# Designing a minibinder for a barstar domain protein

How can a small protein cover exposed hydrocarbon while also satisfying the charges around it? That is the problem posed by this site on a barstar (barnase inhibitor) domain-containing protein from Micrococcales, where a largely helical surface mixes leucine, valine and methionine with acidic and basic side chains. All structures and outcomes here are computed predictions, not assay results.

Target sequence: MTTDWIAMPGSPTLEEKSEPYLVRASESGHLRQFLSSAGASVVDVDLGDSTSLVDVVGVLREGLEFPSWCGSGWDAVHDAFPELRAAWPLPLAIVVAGLPKLMAAKPHLALNTVLGLSRLCEEFSIAGDQVLVFYVGDRWDD

Starting binder, 86 residues: SDFIRKLVKLILSSEFRRFLRRLLRALRRRRRGGKDEDDDDDLILLLRKFFIDWLPKKLGDGPDDPDFDWIFSIILSWVRRFRRRD

A model of the two together, with the target as the first chain:
Amino acid sequence: MTTDWIAMPGSPTLEEKSEPYLVRASESGHLRQFLSSAGASVVDVDLGDSTSLVDVVGVLREGLEFPSWCGSGWDAVHDAFPELRAAWPLPLAIVVAGLPKLMAAKPHLALNTVLGLSRLCEEFSIAGDQVLVFYVGDRWDD
Amino acid sequence: SDFIRKLVKLILSSEFRRFLRRLLRALRRRRRGGKDEDDDDDLILLLRKFFIDWLPKKLGDGPDDPDFDWIFSIILSWVRRFRRRD
Repeated sequence: MTTDWIAMPGSPTLEEKSEPYLVRASESGHLRQFLSSAGASVVDVDLGDSTSLVDVVGVLREGLEFPSWCGSGWDAVHDAFPELRAAWPLPLAIVVAGLPKLMAAKPHLALNTVLGLSRLCEEFSIAGDQVLVFYVGDRWDD
Repeated sequence: SDFIRKLVKLILSSEFRRFLRRLLRALRRRRRGGKDEDDDDDLILLLRKFFIDWLPKKLGDGPDDPDFDWIFSIILSWVRRFRRRD
């Protein structure tokens, strides 16, 4: 089943999660309110102006408050994973803006980013932690 | 390009998330299970089935597209890192 938009989950059980978490920009306020009411930590990041992997990881480092020793690539993010897991009250929701803009300007960077975030979320999920990513935007089909 | 956009949307799909979960669990089991190099062969077979069989069916283009090689190289780097570290 493919749709432009997925209803927000009523229960963030990672084992039963449906695909994908794509959210219209007009719904982002409602999403944040829902997540806050559900007791989730919410982190906002914006990828729209990123031009390199260093920029993408930098935005994530700032938003997720990575340790100062963390480097600037996905391997460094993965090495920081135990500290990230310990630092945030769970469940954690990462609300990501700017992916459609990034896809238009730097499609291989967008692909790398989606892969990296998907891996990060699955690493949390395998450890039994509820970490969700929501991509907010209006142009997923163009 | 159109192909990259389709690939991004496919990566966001539940089918890809299930593949990724299977991949990451297999890597963790291999790390815990120790020394059997046959586990590496099973993992490579999982990757080949995904990239040669499943992904081209969904995208309509063959595995000769350079963007398949790029995705494969990223995932292969994850496999090599897991082997080396733990």

The binder meets the target with helices 1, 2 and 4. Each variant is made from, and compared with, the best design so far.

## Variant 1: K9L/L24R

Q: Does K9L/L24R strengthen binding?

A: No, predicted binding gets far weaker, with no reliable bound structure. Binder Lys9 in helix 1 only grazes target Trp140, whereas Leu24 in helix 2 lies against target Arg119, Glu122, Glu123 and Ile126. Arginine might fit poorly there despite the nearby acids, but either replacement could be responsible.

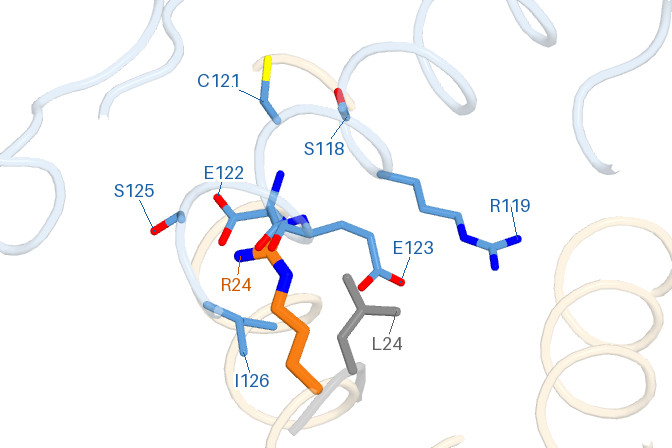
L24R overlaid on the earlier pose near target Arg119, Glu122, Glu123 and Ile126, with the old side chain gray, the new one orange and target residues blue. Each close-up shows one of several predicted models, with close polar atoms joined by dashes; some don't hold up in repeat predictions, and the text doesn't count them.

## Variant 2: R5Y/R21H

Q: Would R5Y/R21H be worth keeping?

A: No, predicted binding declines sharply, and the binder cannot be placed with confidence. Its Arg5 in helix 1 touches target Met103 and Asp142, while Arg21 in helix 2 forms a salt bridge with target Glu122 and a hydrogen bond to Ser125. Losing positive charge near these acids may hurt, though neither replacement is isolated.

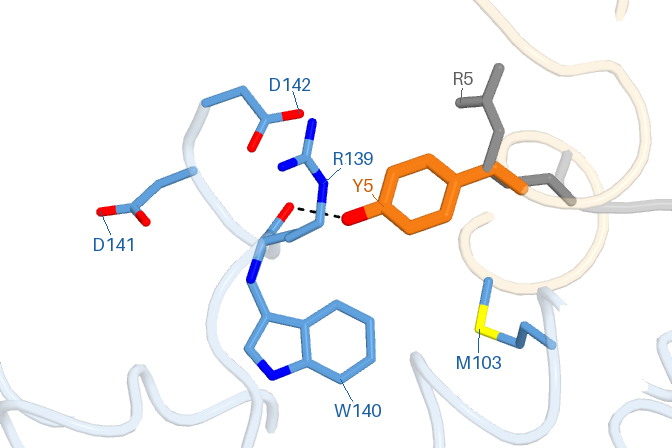
R5Y near target Met103, Trp140 and Asp142.

## Variant 3: I4F/S13N

Q: In which direction does I4F/S13N push binding?

A: Steeply downward in the prediction, leaving no dependable pose. Binder Ile4 in helix 1 nestles against target Pro107, His108 and Leu111, while loop residue Ser13 just brushes target Glu19. A phenyl ring may crowd the first site, but the loop change could also contribute.

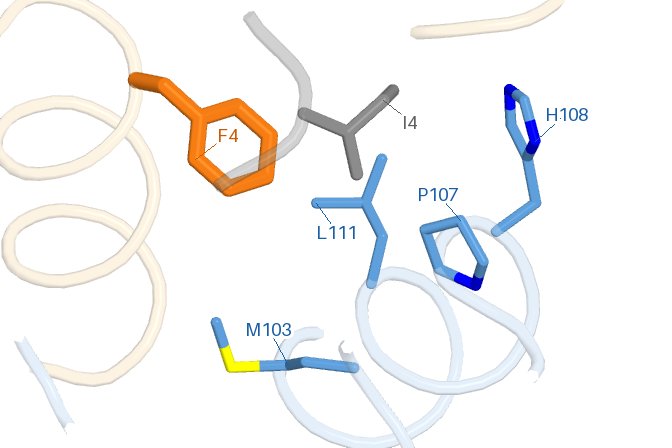
I4F overlaid on the earlier pose near target Pro107, His108 and Leu111.

## Variant 4: I11H

Q: How does I11H compare with the best design so far?

A: It probably underperforms by a wide margin, and its modelled placement is uncertain. Binder Ile11 in helix 1 contacts target Leu111, Val114 and Leu115. These side chains offer no hydrogen-bond partners, so burying a polar ring among them is likely costly.

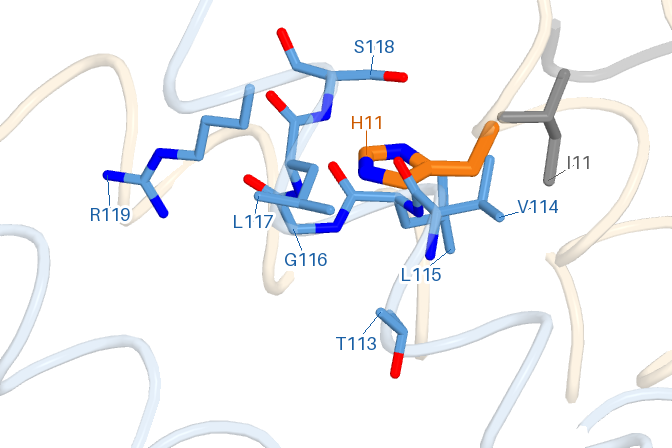
I11H overlaid on the earlier pose near target Val114, Leu115 and Ser118.

## Variant 5: V8F/R21E

Q: Does V8F/R21E retain, exceed or fall short of the binding of the best design so far?

A: It is predicted to fall far short, with no convincing complex. Binder Val8 in helix 1 fits against target Met103 and Leu111, where phenylalanine may be too bulky. Glutamate at 21 puts a like charge where arginine paired with target Glu122. Either change could explain the drop.

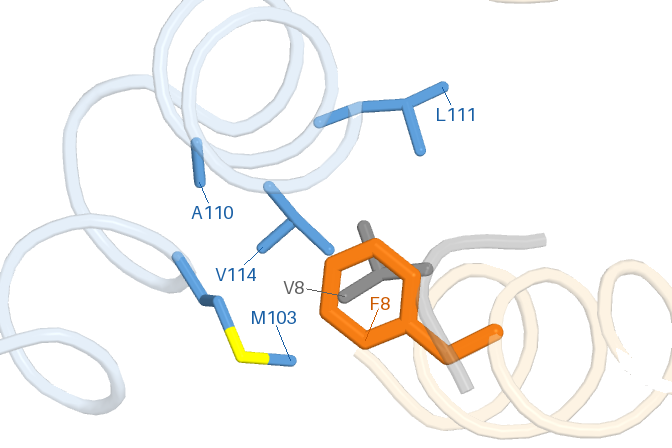
V8F near target Met103, Leu111 and Val114.

## Variant 6: R81G

Q: How does R81G affect the thermodynamic favourability of binding?

A: It is essentially unaffected in the prediction. Binder Arg81 in helix 4 forms salt bridges with target Asp75 and Asp79. Glycine makes no lasting contact, and binder Ile4 also loses touch with target His108. The bridges apparently add little, perhaps because water solvates these charges about as well. The starting design remains the best so far.

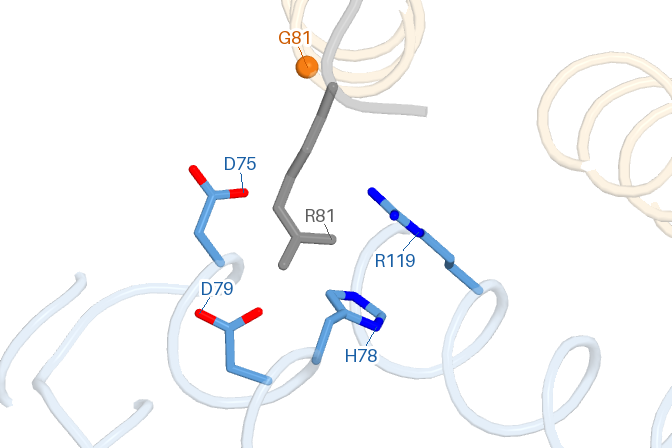
R81G near target Asp75, Asp79 and Arg119.

## Variant 7: W78F

Q: Does W78F strengthen binding?

A: No, predicted binding is much weaker, and no trustworthy pose emerges. Binder Trp78 in helix 4 rests on target Leu115 and Arg119. Phenylalanine is also aromatic, so the result suggests that the larger surface or particular shape of the indole matters.

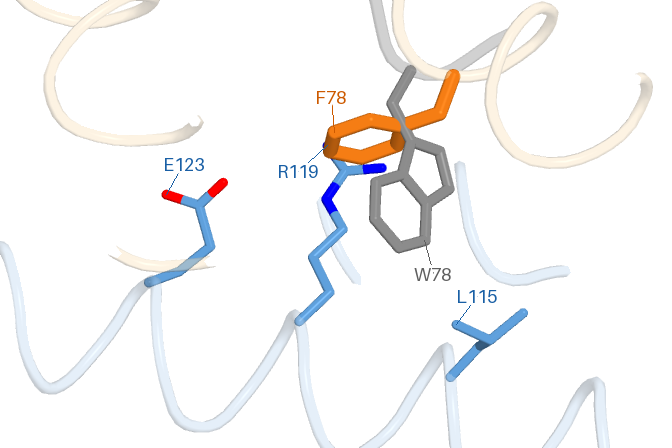
W78F overlaid on the earlier pose near target Leu115, Arg119 and Glu123.

## Variant 8: K9S/F16E

Q: Would K9S/F16E be worth keeping?

A: No, predicted binding declines steeply, without a well-defined complex. Binder Lys9 has only its slight contact with target Trp140, but Phe16 in helix 2 covers target Leu115. A carboxylate against leucine is the likelier culprit, although the replacements are not tested separately.

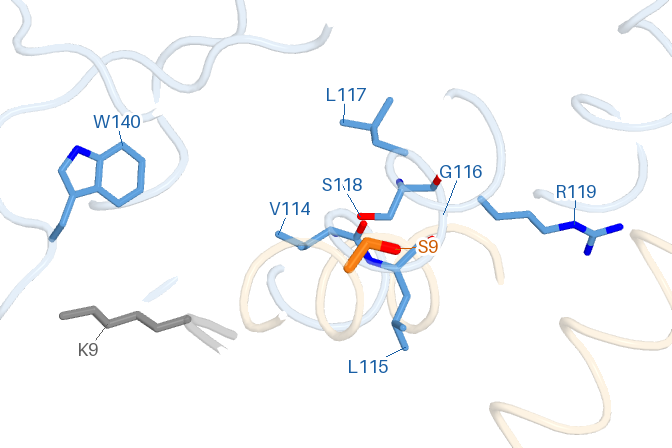
K9S overlaid on the earlier pose, with target Val114, Leu115 and Trp140 drawn.

## Variant 9: I71F

Q: In which direction does I71F push binding?

A: Upward, according to the prediction. In binder helix 4, Ile71 touches target Leu111, whereas Phe71 reaches Leu115 instead. Binder Asp67 also settles against target His108. Better nonpolar coverage plausibly outweighs the loss of binder Arg21's hydrogen bond to target Ser125 and binder Arg28's salt bridge to target Glu123. I71F is carried forward in the new best design so far.

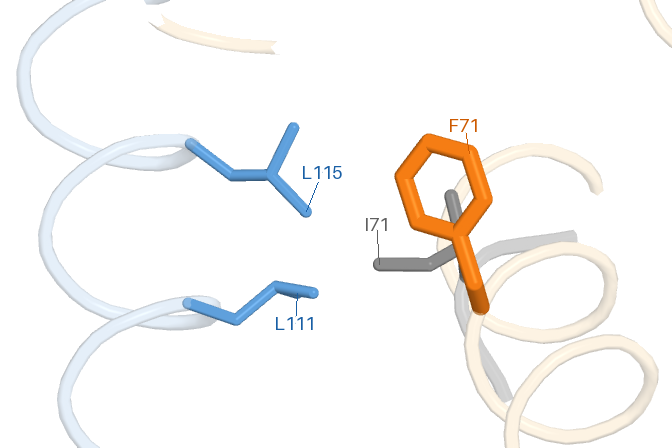
I71F near target Leu111 and Leu115.

## Variant 10: I4M

Q: How does I4M compare with the best design so far?

A: It probably underperforms. Like isoleucine, binder Met4 contacts target Pro107, His108 and Leu111, and binder Arg17 even gains a salt bridge to target Glu19. The contacts do not explain the decline, though flexible methionine may cost more to hold still than branched isoleucine.

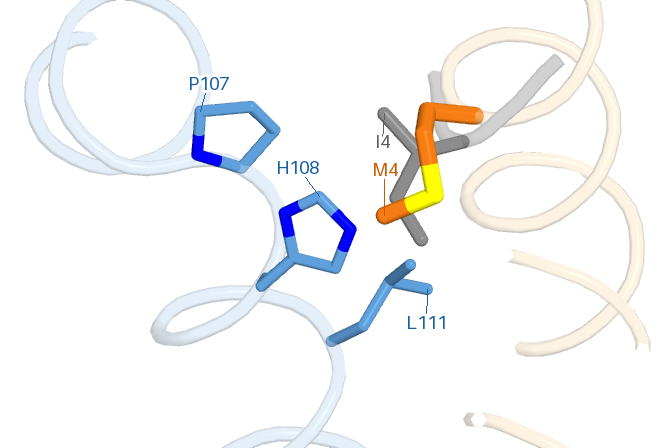
I4M near target Pro107, His108 and Leu111.

## Variant 11: I11K/R21M

Q: Does I11K/R21M retain, exceed or fall short of the binding of the best design so far?

A: It falls far short in the prediction, and its pose is unreliable. Binder Lys11 introduces charge where isoleucine met target Leu111, Val114 and Leu115, while Met21 cannot keep the salt bridge to target Glu122. Both look unfavourable, but their effects cannot be separated.

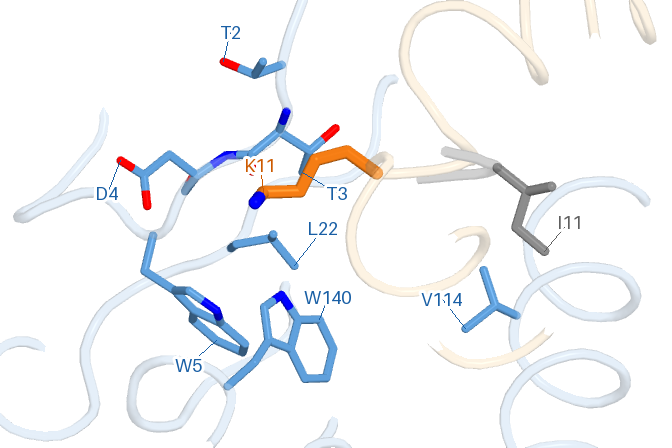
I11K overlaid on the earlier pose, with target Leu22, Val114 and Trp140 drawn.

## Variant 12: R17Y

Q: How does R17Y affect the thermodynamic favourability of binding?

A: It is predicted to go down. Binder Arg17 in helix 2 hydrogen-bonds to the backbone of target Ser18, touches Pro20 and pairs with Glu122. Tyrosine lies against Glu19, Pro20 and Ser118, hydrogen-bonding to the last. Elsewhere, the binder gains contacts with target Leu99, Pro107 and Asp142, but its Ile11, Leu12 and Leu24 part from target Leu115, Leu22 and Ile126 respectively. The gains seemingly fail to offset these losses and the missing salt bridge.

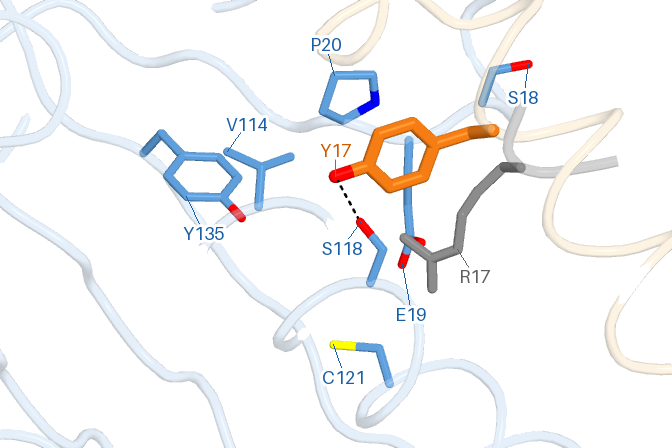
R17Y near target Ser18, Glu19, Pro20 and Ser118.

## Variant 13: S14R

Q: Does S14R strengthen binding?

A: No, predicted binding stays about the same. Binder Ser14 in helix 2 touches target Glu19, and arginine only skims it. An opposite charge nearby evidently does not guarantee a salt bridge, and the replacement is not kept.

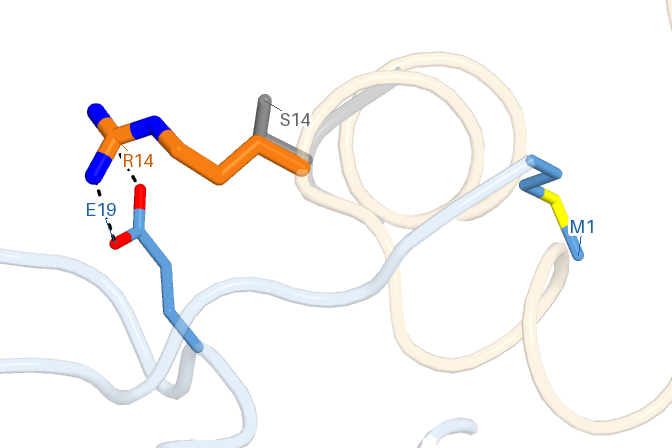
S14R near target Met1 and Glu19.

## Variant 14: R81Y

Q: Would R81Y be worth keeping?

A: No, predicted binding declines greatly. Binder Arg81 pairs with target Asp75 and Asp79, close to the like-charged Arg119. Tyrosine instead presses against Asp75 and Arg119, and binder Leu12 loses target Leu22. Since glycine was tolerated in the starting design, the lost bridges alone are an unlikely cause. A bulky ring may sit poorly among these charges.

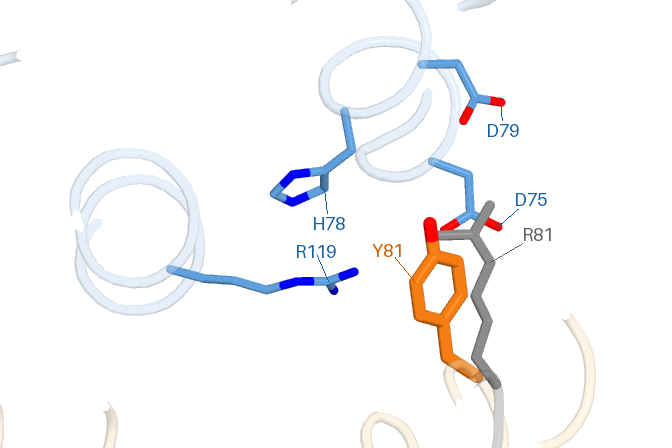
R81Y near target Asp75, Asp79 and Arg119.

## Variant 15: R17F/W78Y

Q: In which direction does R17F/W78Y push binding?

A: Far downward, as modelled. Binder Phe17 touches target Glu19 and Pro20 but gives up arginine's polar links to Ser18 and Glu122. Binder Tyr78 keeps target Leu115 and Arg119 and adds a hydrogen bond to Asn112. The binder shifts, gaining some contacts while its Ile4, Ile11 and Leu12 lose target Leu111, Leu115 and Tyr135 respectively. Earlier single replacements at both positions lowered predicted binding, so both changes may contribute.

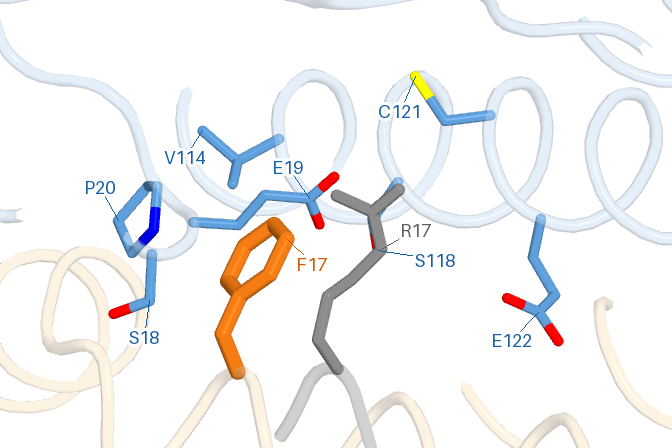
R17F near target Glu19, Pro20 and Glu122.

## Variant 16: I11A/S13T

Q: How does I11A/S13T compare with the best design so far?

A: It probably outperforms it. Binder Ala11 trades isoleucine's close contact with target Leu111, Val114 and Leu115 for light touches on Pro20, Leu111 and Val114. In the binder's loop, Ser13 grazes target Thr3, whereas Thr13 grazes Pro20. Binder Leu12 gains target Leu99 and binder Arg17 pairs with target Glu19, though binder Leu24 loses target Ile126. A smaller nonpolar residue may let helix 1 settle better, but neither replacement earns the credit alone. Both are kept.

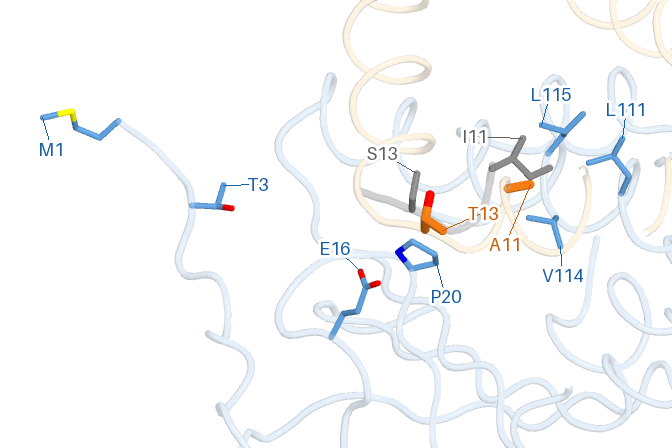
I11A/S13T near target Pro20, Leu111, Val114 and Leu115.

## The best design overall

The best design combines I11A/S13T/I71F. It is predicted to bind far better than the start, with a confidently modelled interface.

Final sequence: SDFIRKLVKLALTSEFRRFLRRLLRALRRRRRGGKDEDDDDDLILLLRKFFIDWLPKKLGDGPDDPDFDWFFSIILSWVRRFRRRD

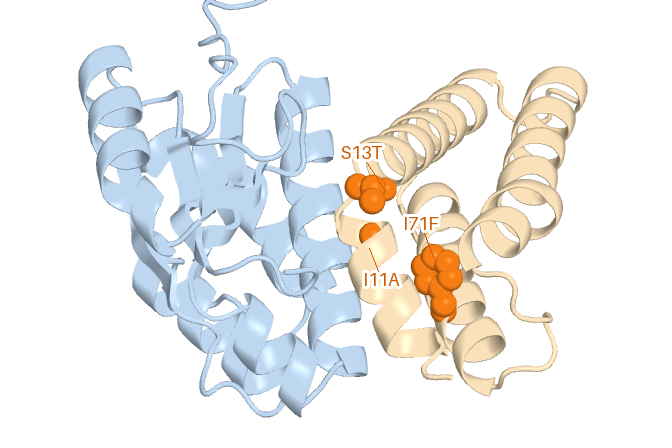
The whole final complex, with the target pale blue, the binder pale orange and side chains that differ from the start as orange spheres.

## What this target wants from a binder

The predictions favor nonpolar coverage of target Leu111 and Leu115. Binder Ile4, Leu7, Val8 and Trp70 gather around the former, and Phe16, Phe71, Ile74 and Trp78 around the latter. Binder Leu12 occupies a neighbouring patch that includes target Leu22, Leu99, Val114 and Tyr135. Shape appears to matter: single replacements favor isoleucine over methionine at 4, phenylalanine over isoleucine at 71 and tryptophan over phenylalanine at 78. Position 11 can be small and nonpolar, at least alongside Thr13.

At the acidic edge, the predictions favor binder Arg17, which pairs with target Glu19 and Glu122. Keeping Arg21 against target Glu122, with Leu24 nearby, also seems prudent, though both are changed only in double variants. Arginine at 14 or 81 brings little predicted benefit.

The models argue against histidine at 11 and tyrosine at 17 or 81. With less certainty, they also discourage charge at 11, 16 or 24 and aromatic bulk at 4 or 8.